Mutating a minibinder against a GNAT family N-acetyltransferase

An arginine stands on a loop of the target, a GNAT family N-acetyltransferase from Alphaproteobacteria, beside strands that carry nonpolar side chains. A 94-residue minibinder covers this site with its second and third helices. All structures and outcomes here are computed predictions, and none comes from an assay.

Target sequence: MIACLSEPMAGDGVSALPFDETLRAALKAACAEDDRIWQIYSLDFGPDGFDASIDRFVRNPLNRVFVLFEGRDLAGMSSFLGIDESRQVLEIGGTYYRPHLRGTGFNFRAKDMMLRRAFECGIRRAEFRVDVRNARSQAALARLGAVREGVIRADRITWTGHVRDTAIYSILQEEWPPARNLG

Starting binder sequence: GIEEIKKEIEEIAETMEERAEELKEKAKKVKGGEKYRPMIRFQVNLAKIVRDEFNKVKGMSDAEVKFLYATVKLFQRFHPATYRKVLKALEELA

Predicted starting complex, target first:
Amino acid sequence: MIACLSEPMAGDGVSALPFDETLRAALKAACAEDDRIWQIYSLDFGPDGFDASIDRFVRNPLNRVFVLFEGRDLAGMSSFLGIDESRQVLEIGGTYYRPHLRGTGFNFRAKDMMLRRAFECGIRRAEFRVDVRNARSQAALARLGAVREGVIRADRITWTGHVRDTAIYSILQEEWPPARNLG
Amino acid sequence: GIEEIKKEIEEIAETMEERAEELKEKAKKVKGGEKYRPMIRFQVNLAKIVRDEFNKVKGMSDAEVKFLYATVKLFQRFHPATYRKVLKALEELA
């Protein structure tokens, strides 16, 4: 399971490479392209916080951090987080796309690639944890067909000092891929 | 020069396609080969990505070609390693 989840991935015009130090500078530059989005993230991946935040993600042995590409272009990042082999559960999170990719259908292609890998590696349940203030991400999860399971109140204190309520969404192995024409 | 870089990108694309096809065919013929489908999918889809980018090369500036080359060389750090792992595993199952 863990070895399978650690391997690079590719889907329809999208790929994901395991993060390593040779990718740090390029990913940091991509994350710096949006100076406001980090205000609603748990961790700061902007110019000042990137190094500490990425090191925290990579240091956790239950995480697998990926750098995303659209064709030849670095697109952002996403991760398998909190991989739990005994429960066959993981979170897909730490997700950032460069601004020009938002609203283009890239999210579906990236999520499809990652969900297919997770389920093929033996995961039964993929979780998504989103700040309730992040309406775009919640709408995107709804469009993917993810089930909203509830809100964890006062879940964490973000890097800005905000006490965050977290919406929990899930997709089960038997639900992916979705039936055509789910619209 | 630029023409040499374009030629190398094409050679890389061809190699990735050949390796992906080889793994697909070997996995069909080996009991237990479907276990490697996730890694074979990576091989197939990355080869397609590189081919699709190469097909656009005529419309690229020299700077765009050099940028594509850098990305393709980065992909080459991962694609052969996965190919060798899967090929060895399939040969051991045969």
């Amino acid at each position: 399971m863990i070895a399978c989840l650690s391997e690079p991935m590719a889907g329809d015009g999208v790929s994901a490479l395991p993060f390593d130090e040779t990718l740090r500078a390029a990913l940091k530059a991509a994350c710096a392209e949006d100076d406001r989005i980090w205000q609603i993230y748990s961790l700061d991946f902007g110019p000042d916080g990137f190094d500490a935040s990425i090191d925290r993600f990579v240091r956790n042995p239950l995480n697998r951090v990926f750098v995303l590409f659209e064709g030849r272009d670095l697109a952002g990042m996403s991760s398998f987080l909190g991989i739990d082999e005994s429960r066959q559960v993981l979170e897909i999170g730490g997700t950032y796309y460069r601004p020009h990719l938002r609203g283009t259908g890239f999210n579906f292609r990236a999520k499809d690639m990652m969900l297919r890998r997770a389920f093929e590696c033996g995961i039964r349940r993929a979780e998504f944890r989103v700040d309730v203030r992040n309406a775009r991400s919640q709408a995107a999860l709804a469009r993917l067909g993810a089930v909203r399971e509830g809100v964890i109140r006062a879940d964490r204190i973000t890097w800005t000092g905000h006490v965050r309520d977290t919406a929990i969404y899930s997709i089960l192995q038997e639900e992916w891929p979705p039936a055509r024409n789910l619209g | 020069g630029i023409e040499e870089i374009k030629k190398e990108i094409e050679e890389i694309a061809e190699t990735m396609e050949e390796r992906a096809e080889e793994l697909k065919e070997k996995a069909k013929k080996v009991k237990g080969g479907e276990k490697y489908r996730p890694m074979i999918r990576f091989q197939v889809n990355l080869a397609k990505i590189v081919r699709d980018e190469f097909n656009k090369v005529k419309g690229m500036s020299d700077a765009e070609v050099k940028f594509l080359y850098a990305t393709v060389k980065l992909f080459q750090r991962f694609h052969p390693a996965t190919y060798r792992k899967v090929l060895k595993a399939l040969e051991e199952l045969a």

Each step makes one mutation in the parent, meaning the best binder so far, and compares the variant with it.

Step 1 is T71V, in helix 3. Binder Thr71 rests against target Phe69 and Arg72 and hydrogen-bonds to the Arg72 backbone. The modelled interface is plausibly as stable as before, so the parent stays. Valine touches only Arg72, and binder Phe67 loses contact with target Asp73. The hydroxyl seems dispensable when a neutral side chain of similar shape takes over.

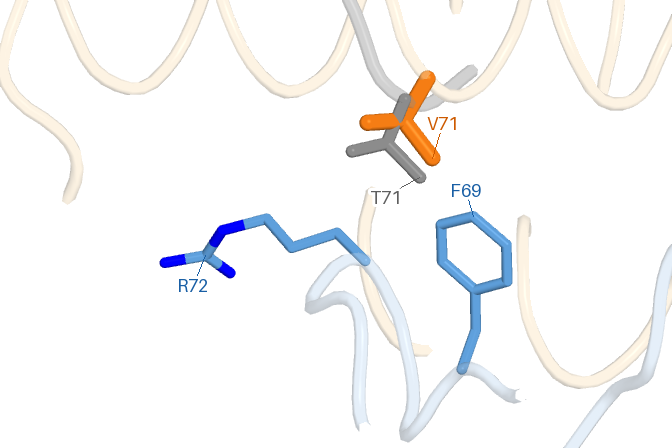
T71V beside target Phe69 and Arg72, with the old side chain gray, the new one orange and target residues blue. The close-ups each come from a single predicted structure, whose polar contacts are dashed; the description keeps to bonds found in a majority of the models.

Step 2 is E53S, in helix 2. Binder Glu53 lies against target Gly71 and Arg72 and forms a salt bridge with the arginine. Of the two designs, the better predicted binder is the parent, by far. The variant has no reliable bound position, probably because serine lacks both the charge and the reach to pair with Arg72.

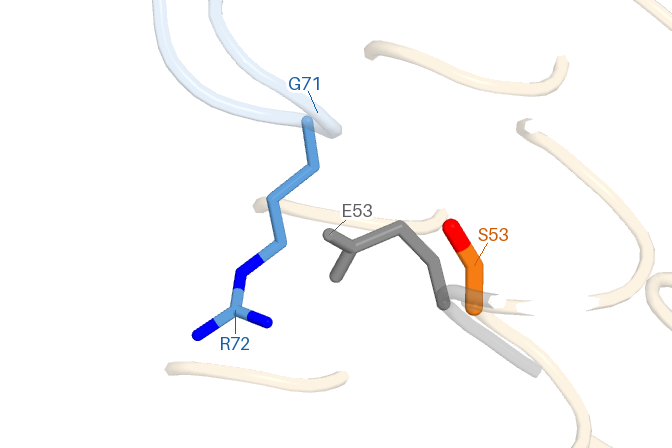
E53S laid onto the parent's pose, with target Gly71 and Arg72.

Step 3 is I49T, in helix 2, where binder Ile49 covers target Gly13, Val14 and Gly71. With this mutation, the binder is predicted to grip far worse. Threonine keeps only Gly71. This parent appears to depend on the nonpolar cover that the larger isoleucine provides.

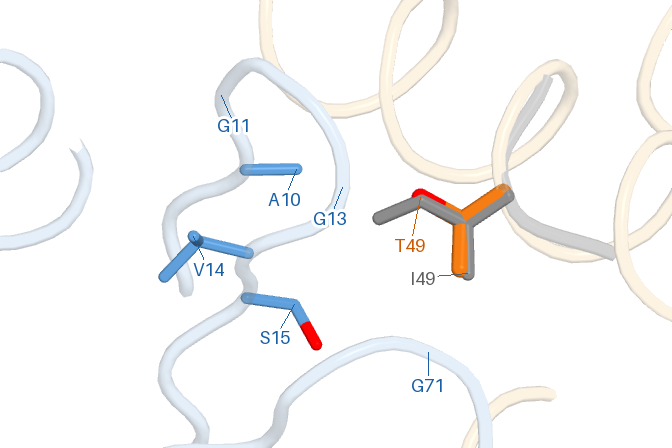
I49T near target Gly13, Val14 and Gly71.

Step 4 is F75L, in helix 3. Binder Phe75 sits on the target's strand residues Leu17 and Phe69. As I read the prediction, this is a large loss for binding. The variant cannot be placed with confidence. Leucine is still hydrophobic, so the size or flat face of the ring may be what matters.

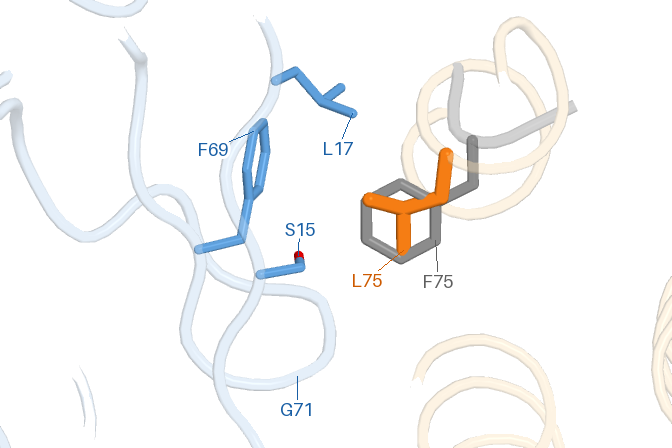
F75L near target Leu17 and Phe69.

Step 5 is I49A, again replacing the isoleucine over target Gly13, Val14 and Gly71. The variant is computed to bind far less strongly than the parent. No dependable complex emerges, and a lone methyl group presumably leaves this patch uncovered.

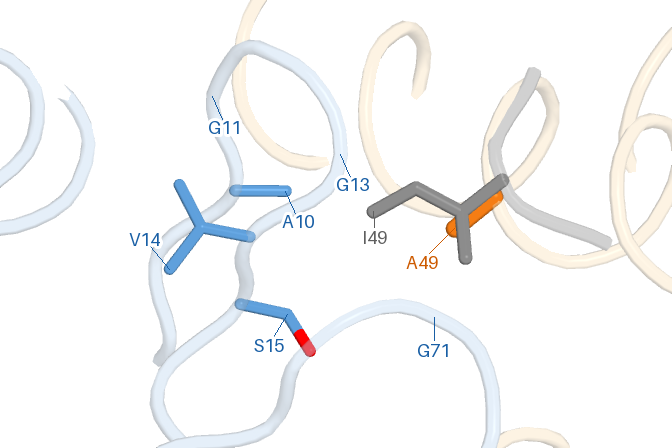
I49A laid onto the parent's pose, near target Gly13, Val14 and Gly71.

Step 6 is E53A, at the glutamate that touches target Gly71 and pairs with Arg72. The predicted interface is far less stable. The binder's placement is uncertain, as with serine. Alanine suits helices well, which points to the missing acidic side chain as the likely cause.

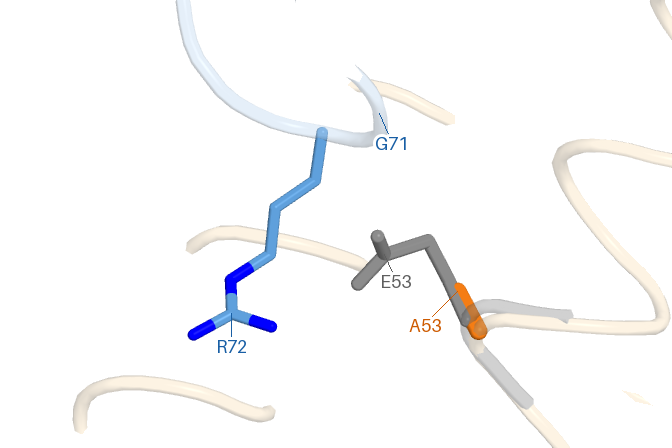
E53A laid onto the parent's pose, with target Gly71 and Arg72.

Step 7 is R77L, in helix 3. Binder Arg77 forms a salt bridge with target Asp20 and a hydrogen bond with Thr22. Between parent and variant, the parent is expected to be much the better binder. Leucine makes no lasting contact with the target, probably because it offers this polar patch neither a charge nor a hydrogen-bond donor.

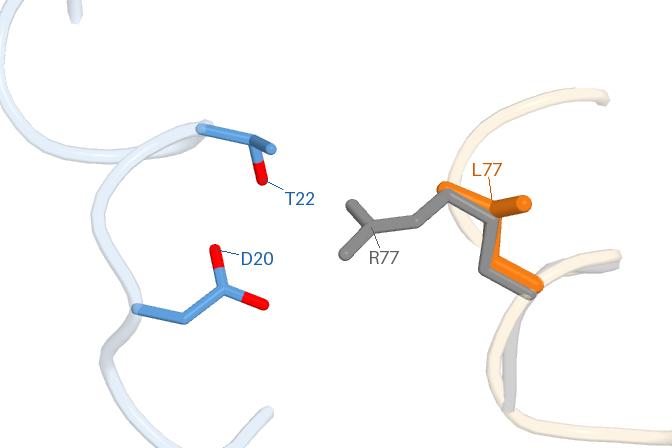
R77L with target Asp20 and Thr22.

Step 8 is T71D, at the threonine that meets target Phe69 and bonds to the Arg72 backbone. The modelled grip is far worse. No trustworthy arrangement is found. Since valine is tolerated, the likely trouble is the cost of burying a negative charge beside Phe69.

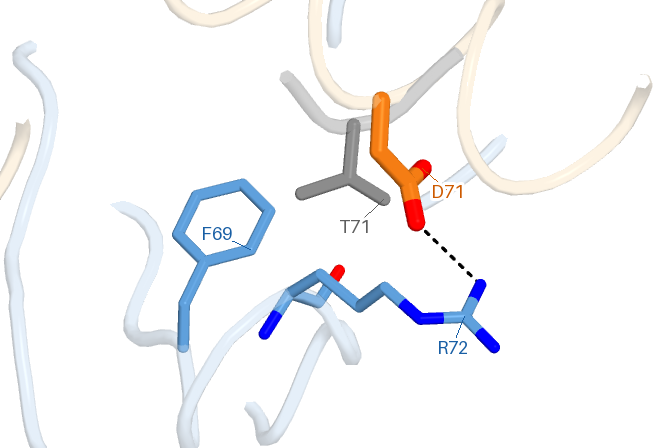
T71D with target Phe69 and Arg72.

Step 9 is F75V, replacing the ring on target Leu17 and Phe69. I see a large predicted loss for binding. As with leucine, the complex is poorly defined, strengthening the inference that smaller aliphatic side chains cannot fill this space.

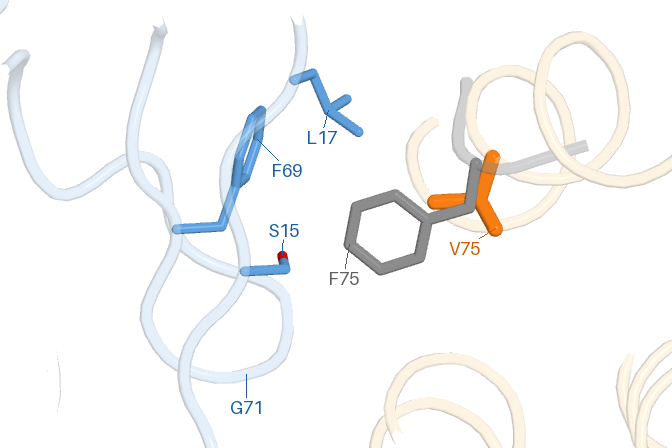
F75V laid onto the parent's pose, near target Leu17 and Phe69.

Step 10 is N45D, in helix 2. Binder Asn45 touches target Ala10 and Gly11 and hydrogen-bonds to the Ala10 backbone. The variant is predicted to bind more strongly and becomes the parent. Aspartate still touches both residues but loses the hydrogen bond, while binder Pro38 gains one from its backbone to target Arg117. A small shift of the helix may be involved, though the local contacts do not explain the gain.

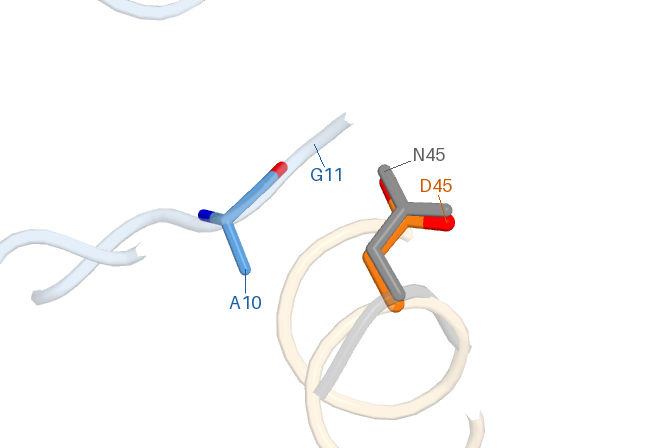
N45D with target Ala10 and Gly11.

Step 11 is R41W, in helix 2, where binder Arg41 forms a salt bridge with target Glu120. The computed interface is plausibly as stable as before, and the mutation is not kept. Tryptophan lies against target Arg180 and Leu182 and hydrogen-bonds to the Arg180 backbone. Binder Lys28 and Arg37 also meet this C-terminal tail. The new contacts may simply offset the lost salt bridge.

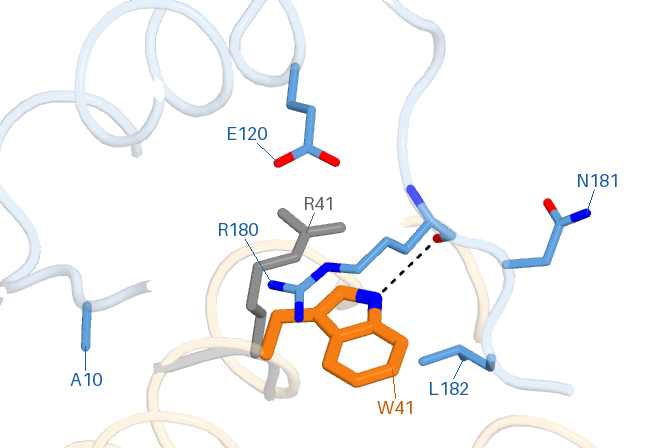
R41W near target Glu120, Arg180 and Leu182.

Step 12 is F67H, in helix 3. In the current parent, Phe67 leans on target Arg72. Of the two, the better predicted binder is the variant, so the parent now carries N45D+F67H. Histidine keeps that contact and adds hydrogen bonds to the target's Arg72 backbone and to Asp73. A ring with polar nitrogens seems to suit this charged surface better than a plain hydrocarbon ring.

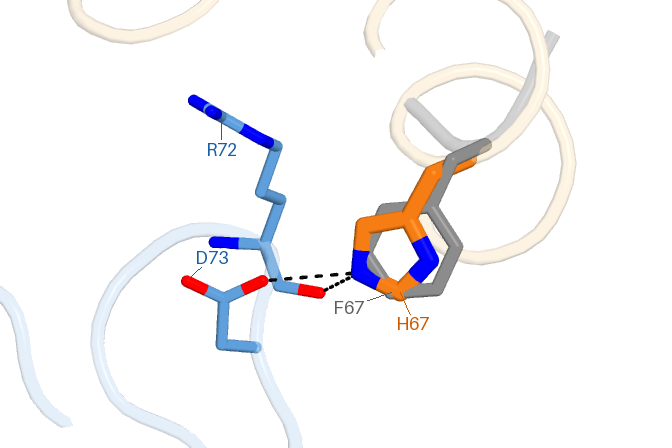
F67H with target Arg72 and Asp73.

Step 13 is V65I, in helix 3. Binder Val65 has no persistent contact with the target. With the mutation, the predicted grip is about the same, and the parent stays. Isoleucine does not engage the target either, which probably explains the indifference. Binder Lys85 stops packing against target Glu7, at no evident cost.

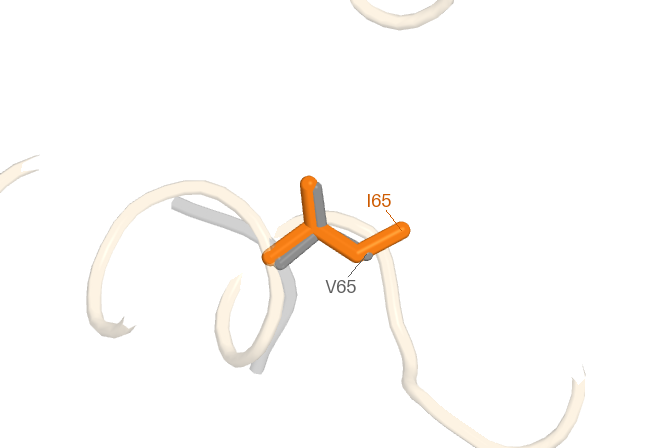
V65I, with no target residue close enough to be drawn.

Step 14 repeats I49T, now in the N45D+F67H parent, where Ile49 still covers target Gly13, Val14 and Gly71. To my eye, the prediction is a non-event for binding, and isoleucine stays. Threonine again keeps only Gly71. Binder Val57 replaces Met60 against target Arg72, and binder Lys56 brings a like charge near that arginine. Binder Pro38 reaches target Cys4, while binder Phe75 and Lys85 lose their packing with target Phe69 and Glu7, respectively. The contrast with step 3 suggests that the two retained mutations together make the interface less reliant on Ile49.

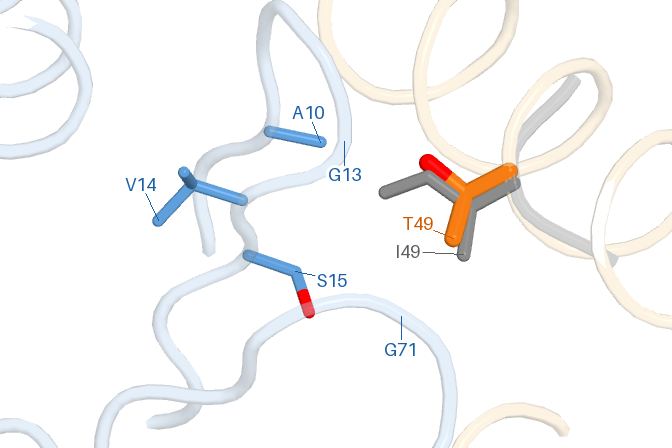
I49T near target Ala10, Gly13, Val14, Ser15 and Gly71.

Step 15 is F78Y, in helix 3. Binder Phe78 nestles among target Pro8, Leu17 and Pro18. The variant is expected to bind about as strongly as the parent and is not carried forward. Tyrosine keeps those contacts and adds a hydrogen bond to target Asp20, but binder Phe75 and Lys85 again lose packing with target Phe69 and Glu7. The new bond may only repay those losses or the cost of displacing water.

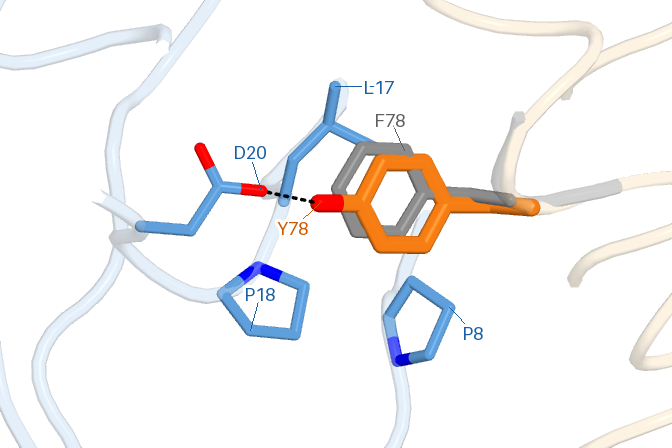
F78Y with target Pro8, Leu17, Pro18 and Asp20.

Step 16 is F42Q, in helix 2, where binder Phe42 lies across target Pro8, Met9 and Ala10. The modelled interface is far less stable. Glutamine keeps Pro8 and Met9 and hydrogen-bonds to the Pro8 backbone, and binder Thr82 gains a hydrogen bond to target Glu7. However, the Ala10 contact goes, as does the packing of binder Pro38, Leu74 and Lys85 against target Arg117, Leu17 and Glu7, respectively. Added hydrogen bonds apparently cannot replace the broad nonpolar ring.

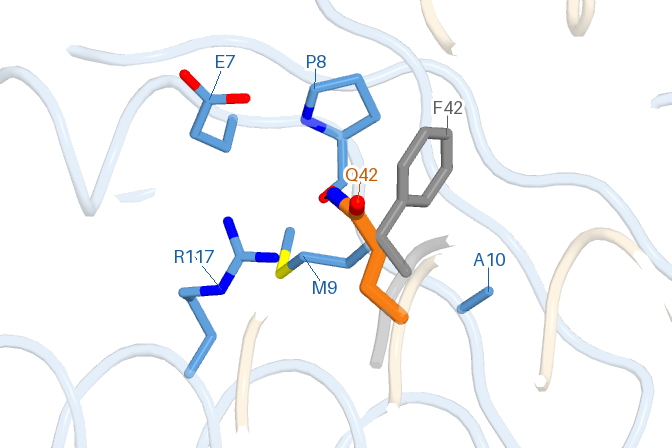
F42Q with target Glu7, Pro8, Met9, Ala10 and Arg117.

Step 17 is I49M, at the isoleucine spanning target Gly13, Val14 and Gly71. Of the two, the parent is the better predicted binder. Methionine reaches both glycines but misses Val14. Target Glu7 gains a hydrogen bond from binder Thr82 and loses packing with binder Lys85. A long, flexible chain may fit here less neatly than compact, branched isoleucine.

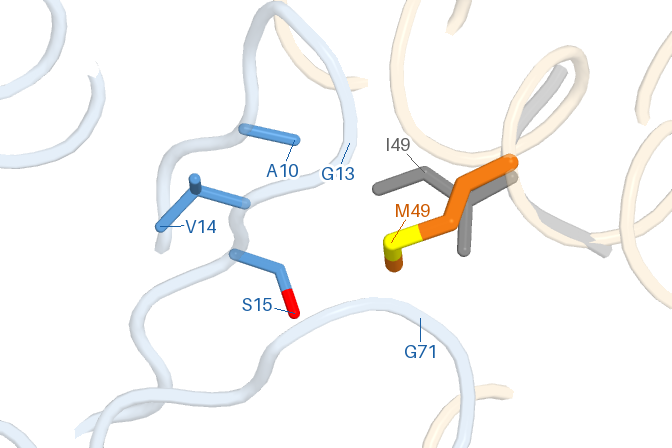
I49M near target Gly13, Val14 and Gly71.

The best design overall is N45D+F67H. It is predicted to bind better than the starting binder, and its interface is modelled with confidence.

Final binder sequence: GIEEIKKEIEEIAETMEERAEELKEKAKKVKGGEKYRPMIRFQVDLAKIVRDEFNKVKGMSDAEVKHLYATVKLFQRFHPATYRKVLKALEELA

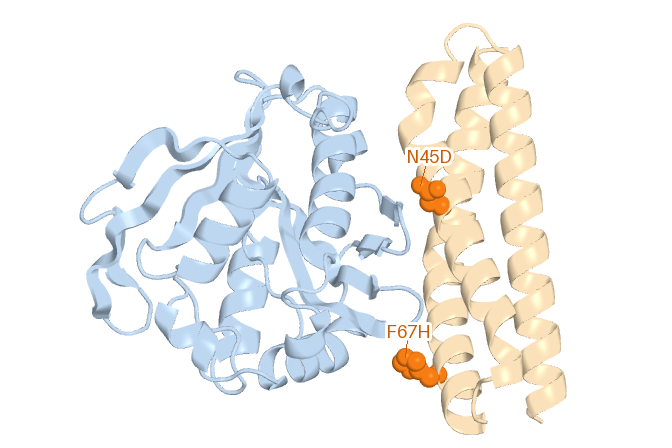
The final complex, with the target pale blue, the binder pale orange and the side chains changed by N45D+F67H as orange spheres.

The predictions favor a binder that surrounds target Arg72. Binder Glu53 and Glu64 supply salt bridges, although only Glu53 is tested, and His67 adds a ring that hydrogen-bonds to the target's Arg72 backbone and Asp73. Binder position 71 takes a small neutral residue, threonine or valine. Elsewhere, the predictions favor binder Arg77 opposite target Asp20 and Thr22, and binder Asp45 beside target Ala10 and Gly11.

On the nonpolar surface, they favor aromatic rings: binder Phe42 over target Pro8 to Ala10, binder Phe75 over target Leu17 and Phe69, and phenylalanine or tyrosine at binder position 78. Isoleucine is the safest choice at binder position 49, with threonine tolerated only in the improved parent. Binder positions 41 and 65 accept the replacements tried, without gain. The changes to avoid in the binder are a short neutral residue at 53, a nonpolar one at 77, a negative charge at 71, alanine or methionine at 49, and removal of the ring at 42 or 75.